# Shaping a minibinder against sarcosine oxidase subunit gamma

The starting design is a helical minibinder of 63 residues with no clearly defined position on its target, sarcosine oxidase subunit gamma from Hellea sp. (possibly one domain of that protein). All structures and binding effects described here are computed, not measured.

Target sequence: MPNLNKKTAINKYRKTFKNIEIYEGPPEEIISLSSSLNDVEAFKIKFKSIFGIYPPKPNEMKDFKDGQVLWSGQGQYFLFMNTDDQYLDTRIAKEFDGTAYSTLQSDAWATIIIEGSEIFKLLERTISLDLFNAEDYYASRTISFHVSVIVIKLNKNKVKIITPRTSSNSFLEALVQTATNVSLPCPKSGSIS

Starting binder: SLSHLSPEEQRRVVERLAREVLEKAVREGNRQRAEEVMFAVSDWVMGGLDLEGFVAQMEWLLQ

Backbone model:
Amino acid sequence: MPNLNKKTAINKYRKTFKNIEIYEGPPEEIISLSSSLNDVEAFKIKFKSIFGIYPPKPNEMKDFKDGQVLWSGQGQYFLFMNTDDQYLDTRIAKEFDGTAYSTLQSDAWATIIIEGSEIFKLLERTISLDLFNAEDYYASRTISFHVSVIVIKLNKNKVKIITPRTSSNSFLEALVQTATNVSLPCPKSGSIS
Amino acid sequence: SLSHLSPEEQRRVVERLAREVLEKAVREGNRQRAEEVMFAVSDWVMGGLDLEGFVAQMEWLLQ
């Protein structure tokens, strides 16, 4: 489908707090892959033939030429691709026929980027995972603000959060409120006003 | 293909499989598997996982 007039989940939101920026991730197509248990090695071989890499291990994201892939559960992966191919889902489904089921998920999810030198002041109040000590490209499911999300540490200054589209505005509102609270100047006596 | 099931039939499949995997997880003390079932059900309810993908994931978790 052409992107003319396409409305994004959180309307290209962007806001800067002193050393923390929160914004909607760039447009990308999202495909869910659910591998078949019948022949796990056939799936891995097919995946490598298509993308040039083996599937990610648990809690891992990997780059490939046309995008990124993350592990989201046993036999479950998300592909993120920046493309305007309106037949992407049909191509991927055909490529993986017999080894995995694929579903176009682009309209089911919203992506939020949190970037800056002090993002862990925000993240420690938002995400119960130890993202500060995690390796780059660590990816995990968790619950944040009562929403089931996927969190990806892109690097020490940048985290990506994948939220259900239907919960994305309420999640964003809670996230922005928390970022506002942590960005307020702390009185020298330690009181918060 | 499971695409011809009615919404009610799909819900019954999801509920039966989720219960089976969750009961196994509890019996074995496997918290990670229990969490994965809950996330898969949530994804299916929210439209982020179709029935065939859900069934495939439950088969993985029953190993």

Each variant makes one change to the best design so far and is compared with it.

## S42M

The first change replaces Ser42, in the binder's second helix, with the longer, nonpolar methionine. Without a reliable pose, the serine has no identifiable partner. If you make S42M, predicted binding to the target stays about the same. The placement remains uncertain, and the starting design is kept.

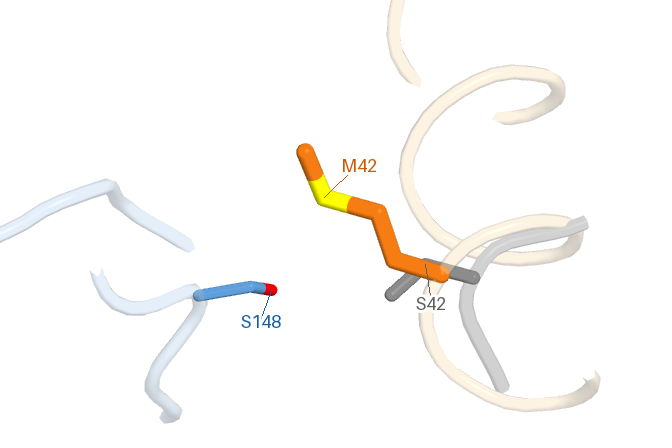
S42M beside target Ser148, with the old side chain in gray, the new one in orange and the target in blue. These views use one predicted model apiece and draw its polar contacts as dashes; some don't hold up in repeat predictions, and the text doesn't count them.

## E59M

Glu59, in the binder's third helix, likewise has no assignable contacts. Methionine removes its negative charge but keeps a long, flexible side chain. Following E59M, predicted binding is reduced. No dependable pose emerges to explain the loss, and the change is dropped.

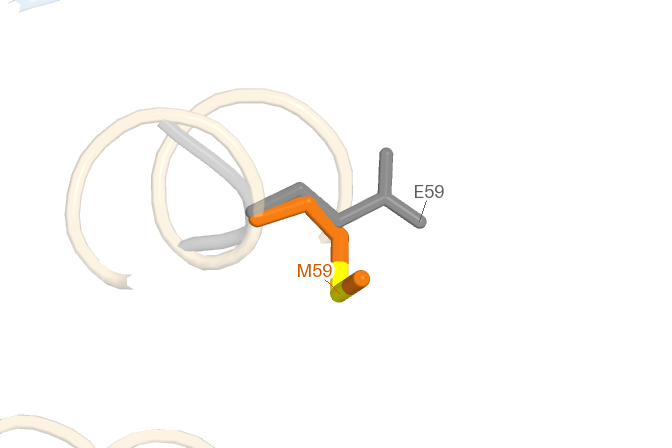
E59M, with the old binder overlaid on the new pose and no target residue near enough to draw.

## E59L

Leucine puts a shorter, branched hydrocarbon in place of the same glutamate. When E59L is introduced, the complex is predicted to be weaker. The pose is still unresolved, but two hydrophobic replacements now suggest that this position gains nothing from being greasy. Glu59 stays.

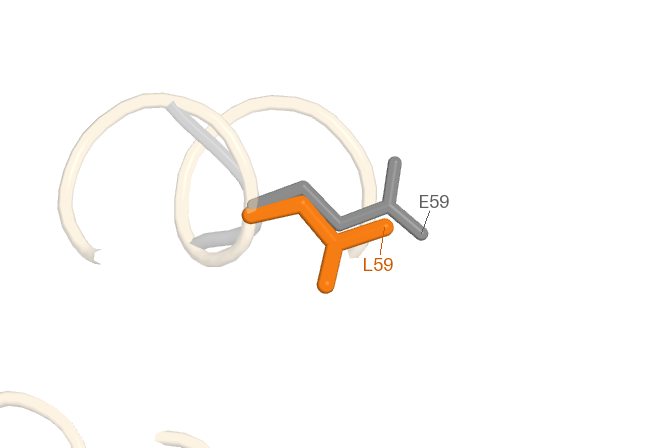
E59L, with the old binder overlaid on the new pose and no target residue within drawing range.

## E36S

Glu36, in the binder's second helix and also without known partners, becomes a small, neutral serine. The computed effect of E36S on binding is favorable. The binder now has a pose from which contacts can be read, although Ser36 itself makes no consistent contact with the target. The benefit may come from removing a bulky, charged group that hindered docking. E36S is carried forward.

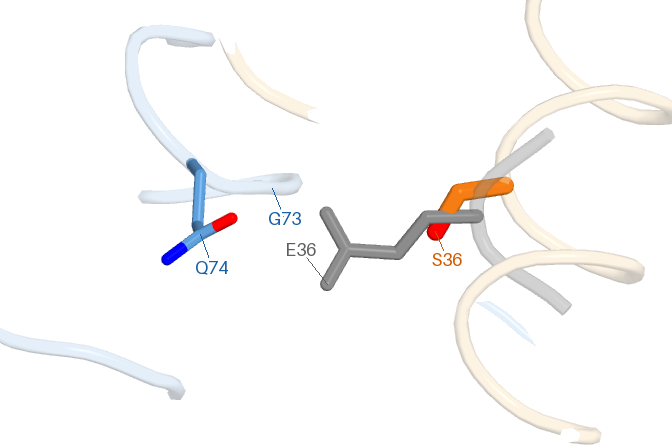
E36S, shown with target Gly73 and Gln74.

## A56G

In this pose, Ala56 of the binder's third helix rests against target Tyr101. Glycine takes away its methyl group. If you make A56G, predicted binding goes down sharply, and the pose becomes uncertain. Glycine offers the aromatic ring less surface and also tends to destabilize helices, so both packing and shape may suffer. Alanine is retained.

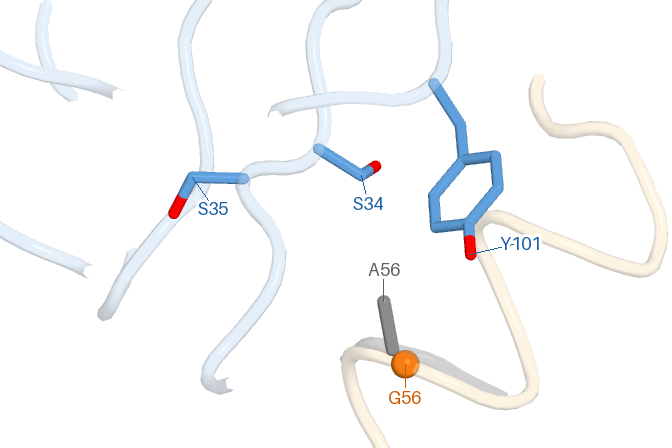
A56G overlaid on the earlier pose, with target Ser34, Ser35 and Tyr101.

## L49F

Leu49, in the loop between the binder's second and third helices, just grazes target Ser32, Ser34, Thr103 and Gln105. Following L49F, predicted binding is greatly reduced, and the binder has no reliable placement. A rigid phenyl ring may fit poorly against these polar strand residues, or it may distort the loop. A light contact need not mean there is room to fill, and leucine stays.

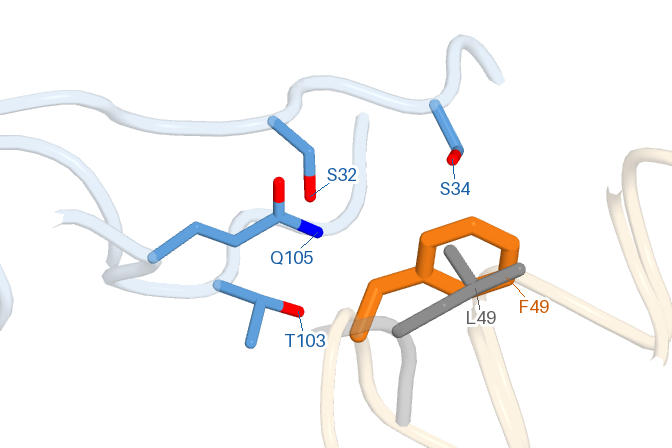
L49F overlaid on the earlier pose, with target Ser32, Ser34, Thr103 and Gln105.

## F39L

Phe39, in the binder's second helix, lies against target Arg141, Thr142, Ile143 and Ser148. Leucine keeps the position hydrophobic but gives up the ring. When F39L is introduced, the modelled complex is weaker and its pose is no longer clear. A broad aromatic face probably covers this patch better than a smaller, branched side chain. The change is not kept.

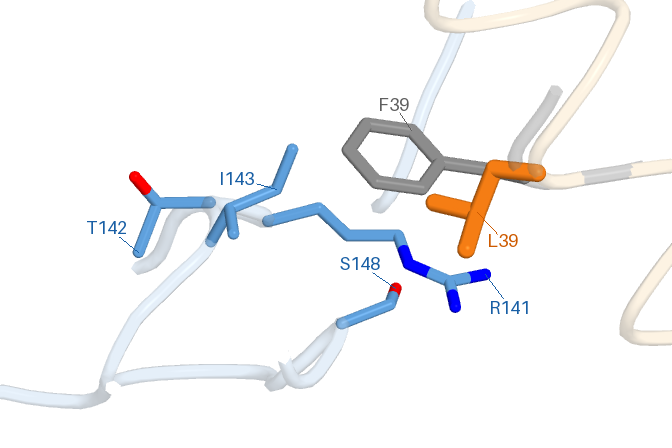
F39L overlaid on the earlier pose, with target Arg141, Thr142, Ile143 and Ser148.

## F39D

Aspartate replaces the same phenylalanine with a short, negative side chain, on a patch that includes the target's positive Arg141. The predicted effect of F39D is strongly unfavorable, and no trustworthy pose remains. Any attraction to the arginine apparently cannot repay the lost packing. Taken with leucine, this suggests that both size and nonpolar surface matter, and Phe39 is retained.

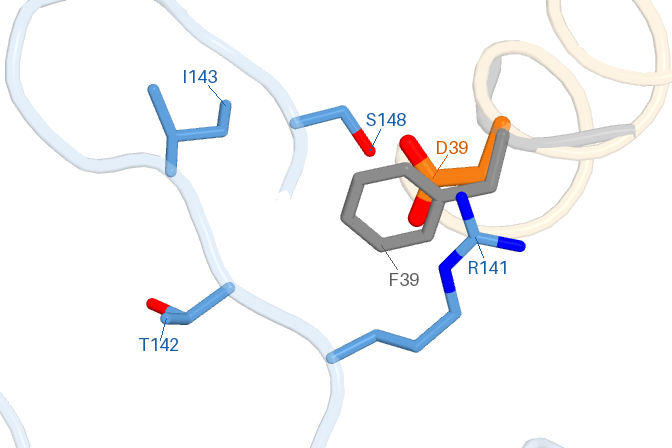
F39D overlaid on the earlier pose, with target Arg141, Thr142, Ile143 and Ser148.

## E59Y

With Ser36 in place, the binder's Glu59 can be seen to brush target Leu37. Tyrosine offers that leucine a large aromatic neighbor. If you make E59Y, predicted binding falls steeply and the pose becomes indeterminate. The glutamate's faint contact does not account for so large a loss. The change is discarded.

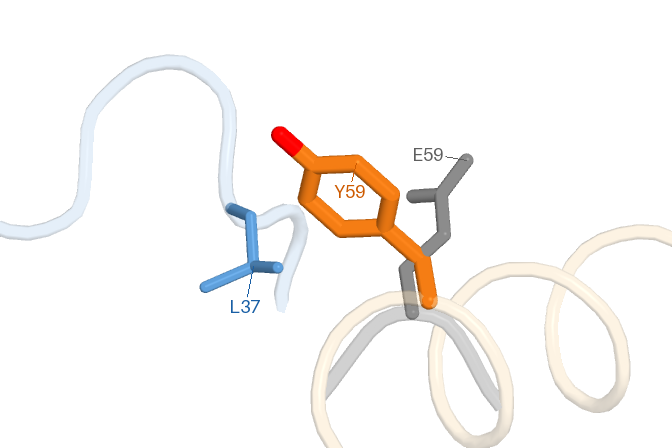
E59Y overlaid on the earlier pose, with target Leu37.

## E59R

Arginine reverses the charge of Glu59, at the same marginal contact with target Leu37. Following E59R, predicted binding is much reduced, again with no settled pose. Aliphatic, aromatic and positive replacements have all fared worse than glutamate, which stays. Its negative charge may help the binder's fold or overall electrostatics, though the contacts do not show how.

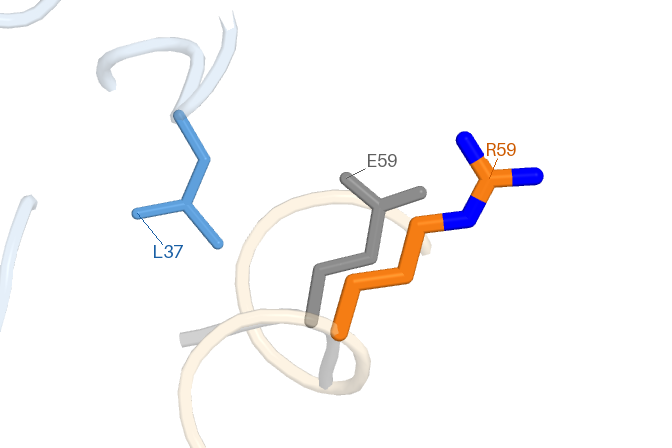
E59R overlaid on the earlier pose, with target Leu37.

## M46H

Met46, near the end of the binder's second helix, packs against target Trp109 and Pro164. Histidine replaces its flexible chain with a compact, polar ring. When M46H is introduced, the complex is predicted to be tighter. His46 keeps the contact with Pro164 but gives up the one with Trp109, so added contacts do not explain the gain. Flat rings often sit well against proline, which may help here. M46H joins E36S in the best design so far.

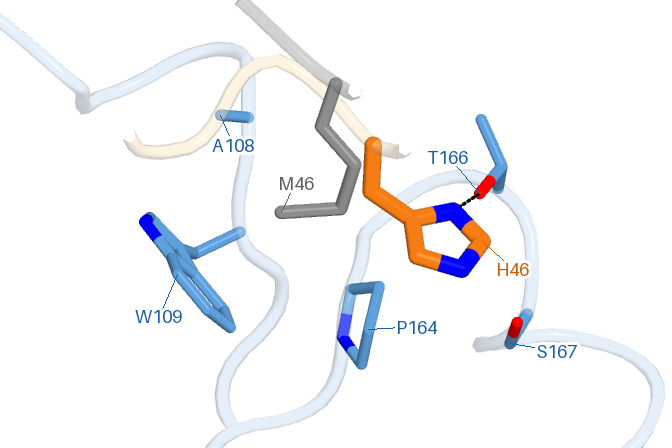
M46H, shown with target Ala108, Trp109, Pro164, Thr166 and Ser167.

## D50N

Asp50, in the binder loop next to Leu49, forms a hydrogen bond with target Thr103. Asparagine has nearly the same shape, with a neutral amide in place of the carboxylate. The computed effect of D50N is strongly favorable.

Asn50 still hydrogen-bonds to Thr103, and now also packs against it and bonds to it through the binder's backbone. It gains a further hydrogen bond to the backbone of target Ser102, while the backbone of binder Gly53 forms one with target Ser34. An amide can donate hydrogen bonds as well as accept them, and it costs less to strip of water than a charged group. Both properties probably help the loop settle onto the target's strands. D50N is carried forward.

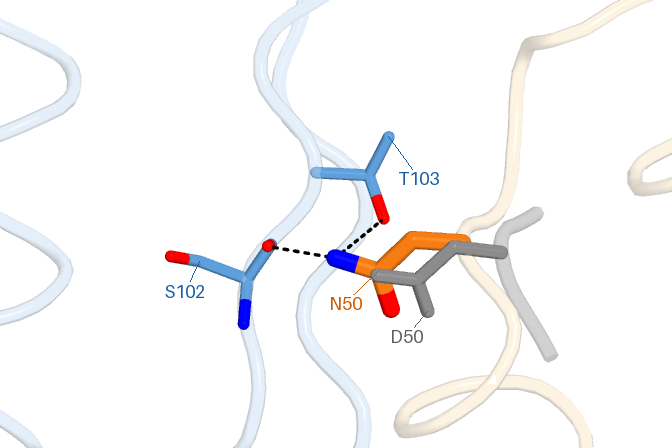
D50N, shown with target Ser102 and Thr103.

## W60Y

Trp60, in the binder's third helix, hydrogen-bonds to both the side chain and the backbone of target Ser35. It also packs against target Leu37, Val40, Gln74 and Gly75. Tyrosine is a smaller aromatic residue with a differently placed polar group. If you make W60Y, predicted binding drops substantially.

Tyr60 still touches Leu37, Gln74 and Gly75, but loses Val40 and both bonds to Ser35. Farther away, binder Phe39 loses contact with target Thr142, and binder Asn50 loses its bond to Ser102 and its backbone bond to Thr103. A new hydrogen bond from the backbone of binder Leu49 to target Gln105 does not compensate. These distant effects suggest that tryptophan helps position the whole binder, and it is kept.

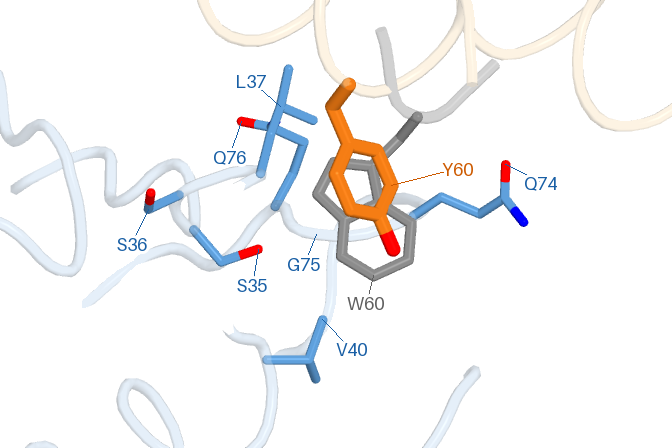
W60Y, shown with target Ser35, Ser36, Leu37, Val40, Gln74, Gly75 and Gln76.

## E52Q

Glu52, early in the binder's third helix, leans on target Tyr101. Glutamine removes the charge while preserving the length. Following E52Q, predicted binding is essentially unaltered. Gln52 packs against the same tyrosine, so this contact probably depends more on shape than on charge. The best design so far keeps Glu52.

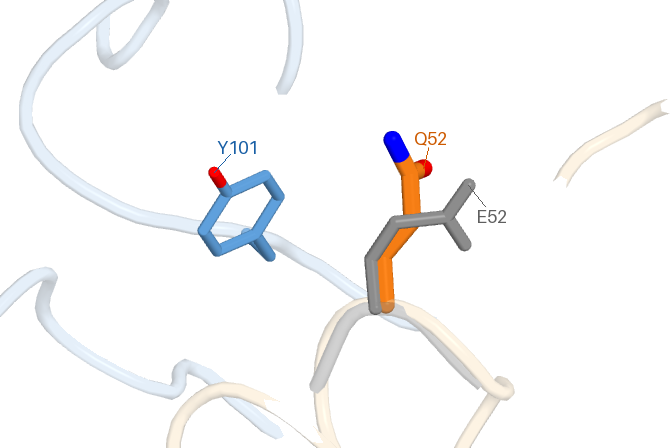
E52Q, shown with target Tyr101.

## W60T

Threonine puts a small, hydroxyl-bearing side chain where binder Trp60 bonds to target Ser35 and covers the surrounding patch. When W60T is introduced, the predicted complex is far weaker and has no well-defined pose. Threonine is probably too short to replace either the packing or the hydrogen bonds. As with tyrosine, a polar group does not stand in for the indole ring, and Trp60 stays.

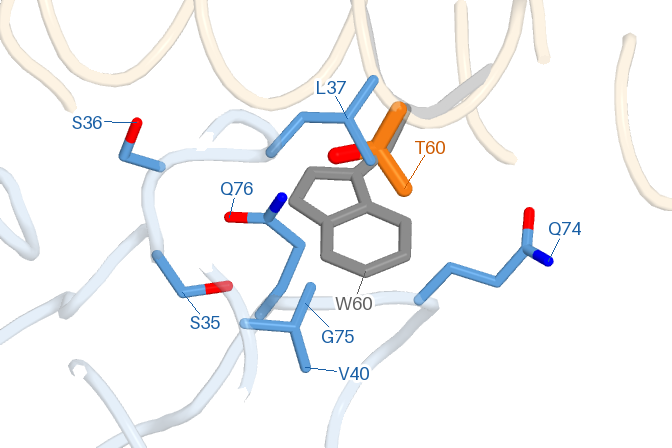
W60T overlaid on the earlier pose, with target Ser35, Ser36, Leu37, Val40, Gln74, Gly75 and Gln76.

## The resulting design

The best design overall combines E36S, M46H and D50N. It is predicted to bind far better than the starting design, with a confidently modelled interface.

Final binder: SLSHLSPEEQRRVVERLAREVLEKAVREGNRQRAESVMFAVSDWVHGGLNLEGFVAQMEWLLQ

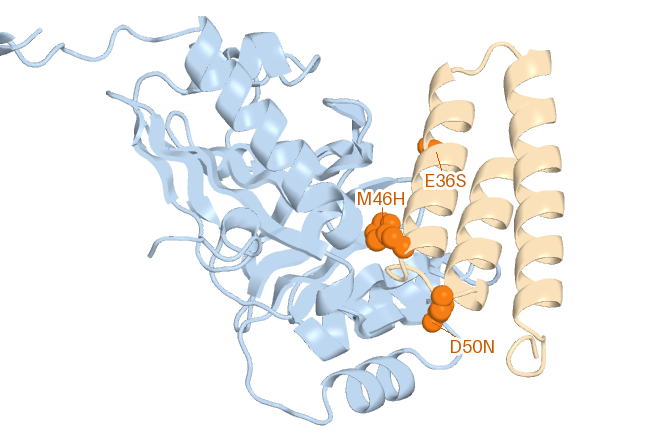
The final complex, with the target in pale blue, the binder in pale orange and the changed side chains as orange spheres.

## What this target wants from a binder

The predictions favor two aromatic anchors on the binder. Tryptophan at position 60 combines hydrogen bonds to target Ser35 with broad packing around Leu37 and Gln74. Phenylalanine at 39 covers the target's Arg141 to Ile143 and Ser148.

Between these anchors, the predictions favor a neutral amide at binder position 50 for target Ser102 and Thr103, histidine over methionine at 46 against target Pro164, and alanine at 56 against target Tyr101. Position 52 touches that tyrosine about equally well as glutamate or glutamine. Serine is preferred to glutamate at 36, despite making no lasting contact.

Other binder residues contribute to the modelled interface but are untested by any change. Asp43 forms a salt bridge with target Arg141 and packs against Trp109, Gly53 bonds to Ser34 through its backbone, Gln57 hydrogen-bonds to Ser34 and Gln76, and Gln63 rests on Leu37.

The predictions argue against shrinking either anchor, putting aspartate at 39 or glycine at 56, enlarging Leu49 to phenylalanine, and exchanging Glu59 for a hydrophobic, aromatic or positive residue.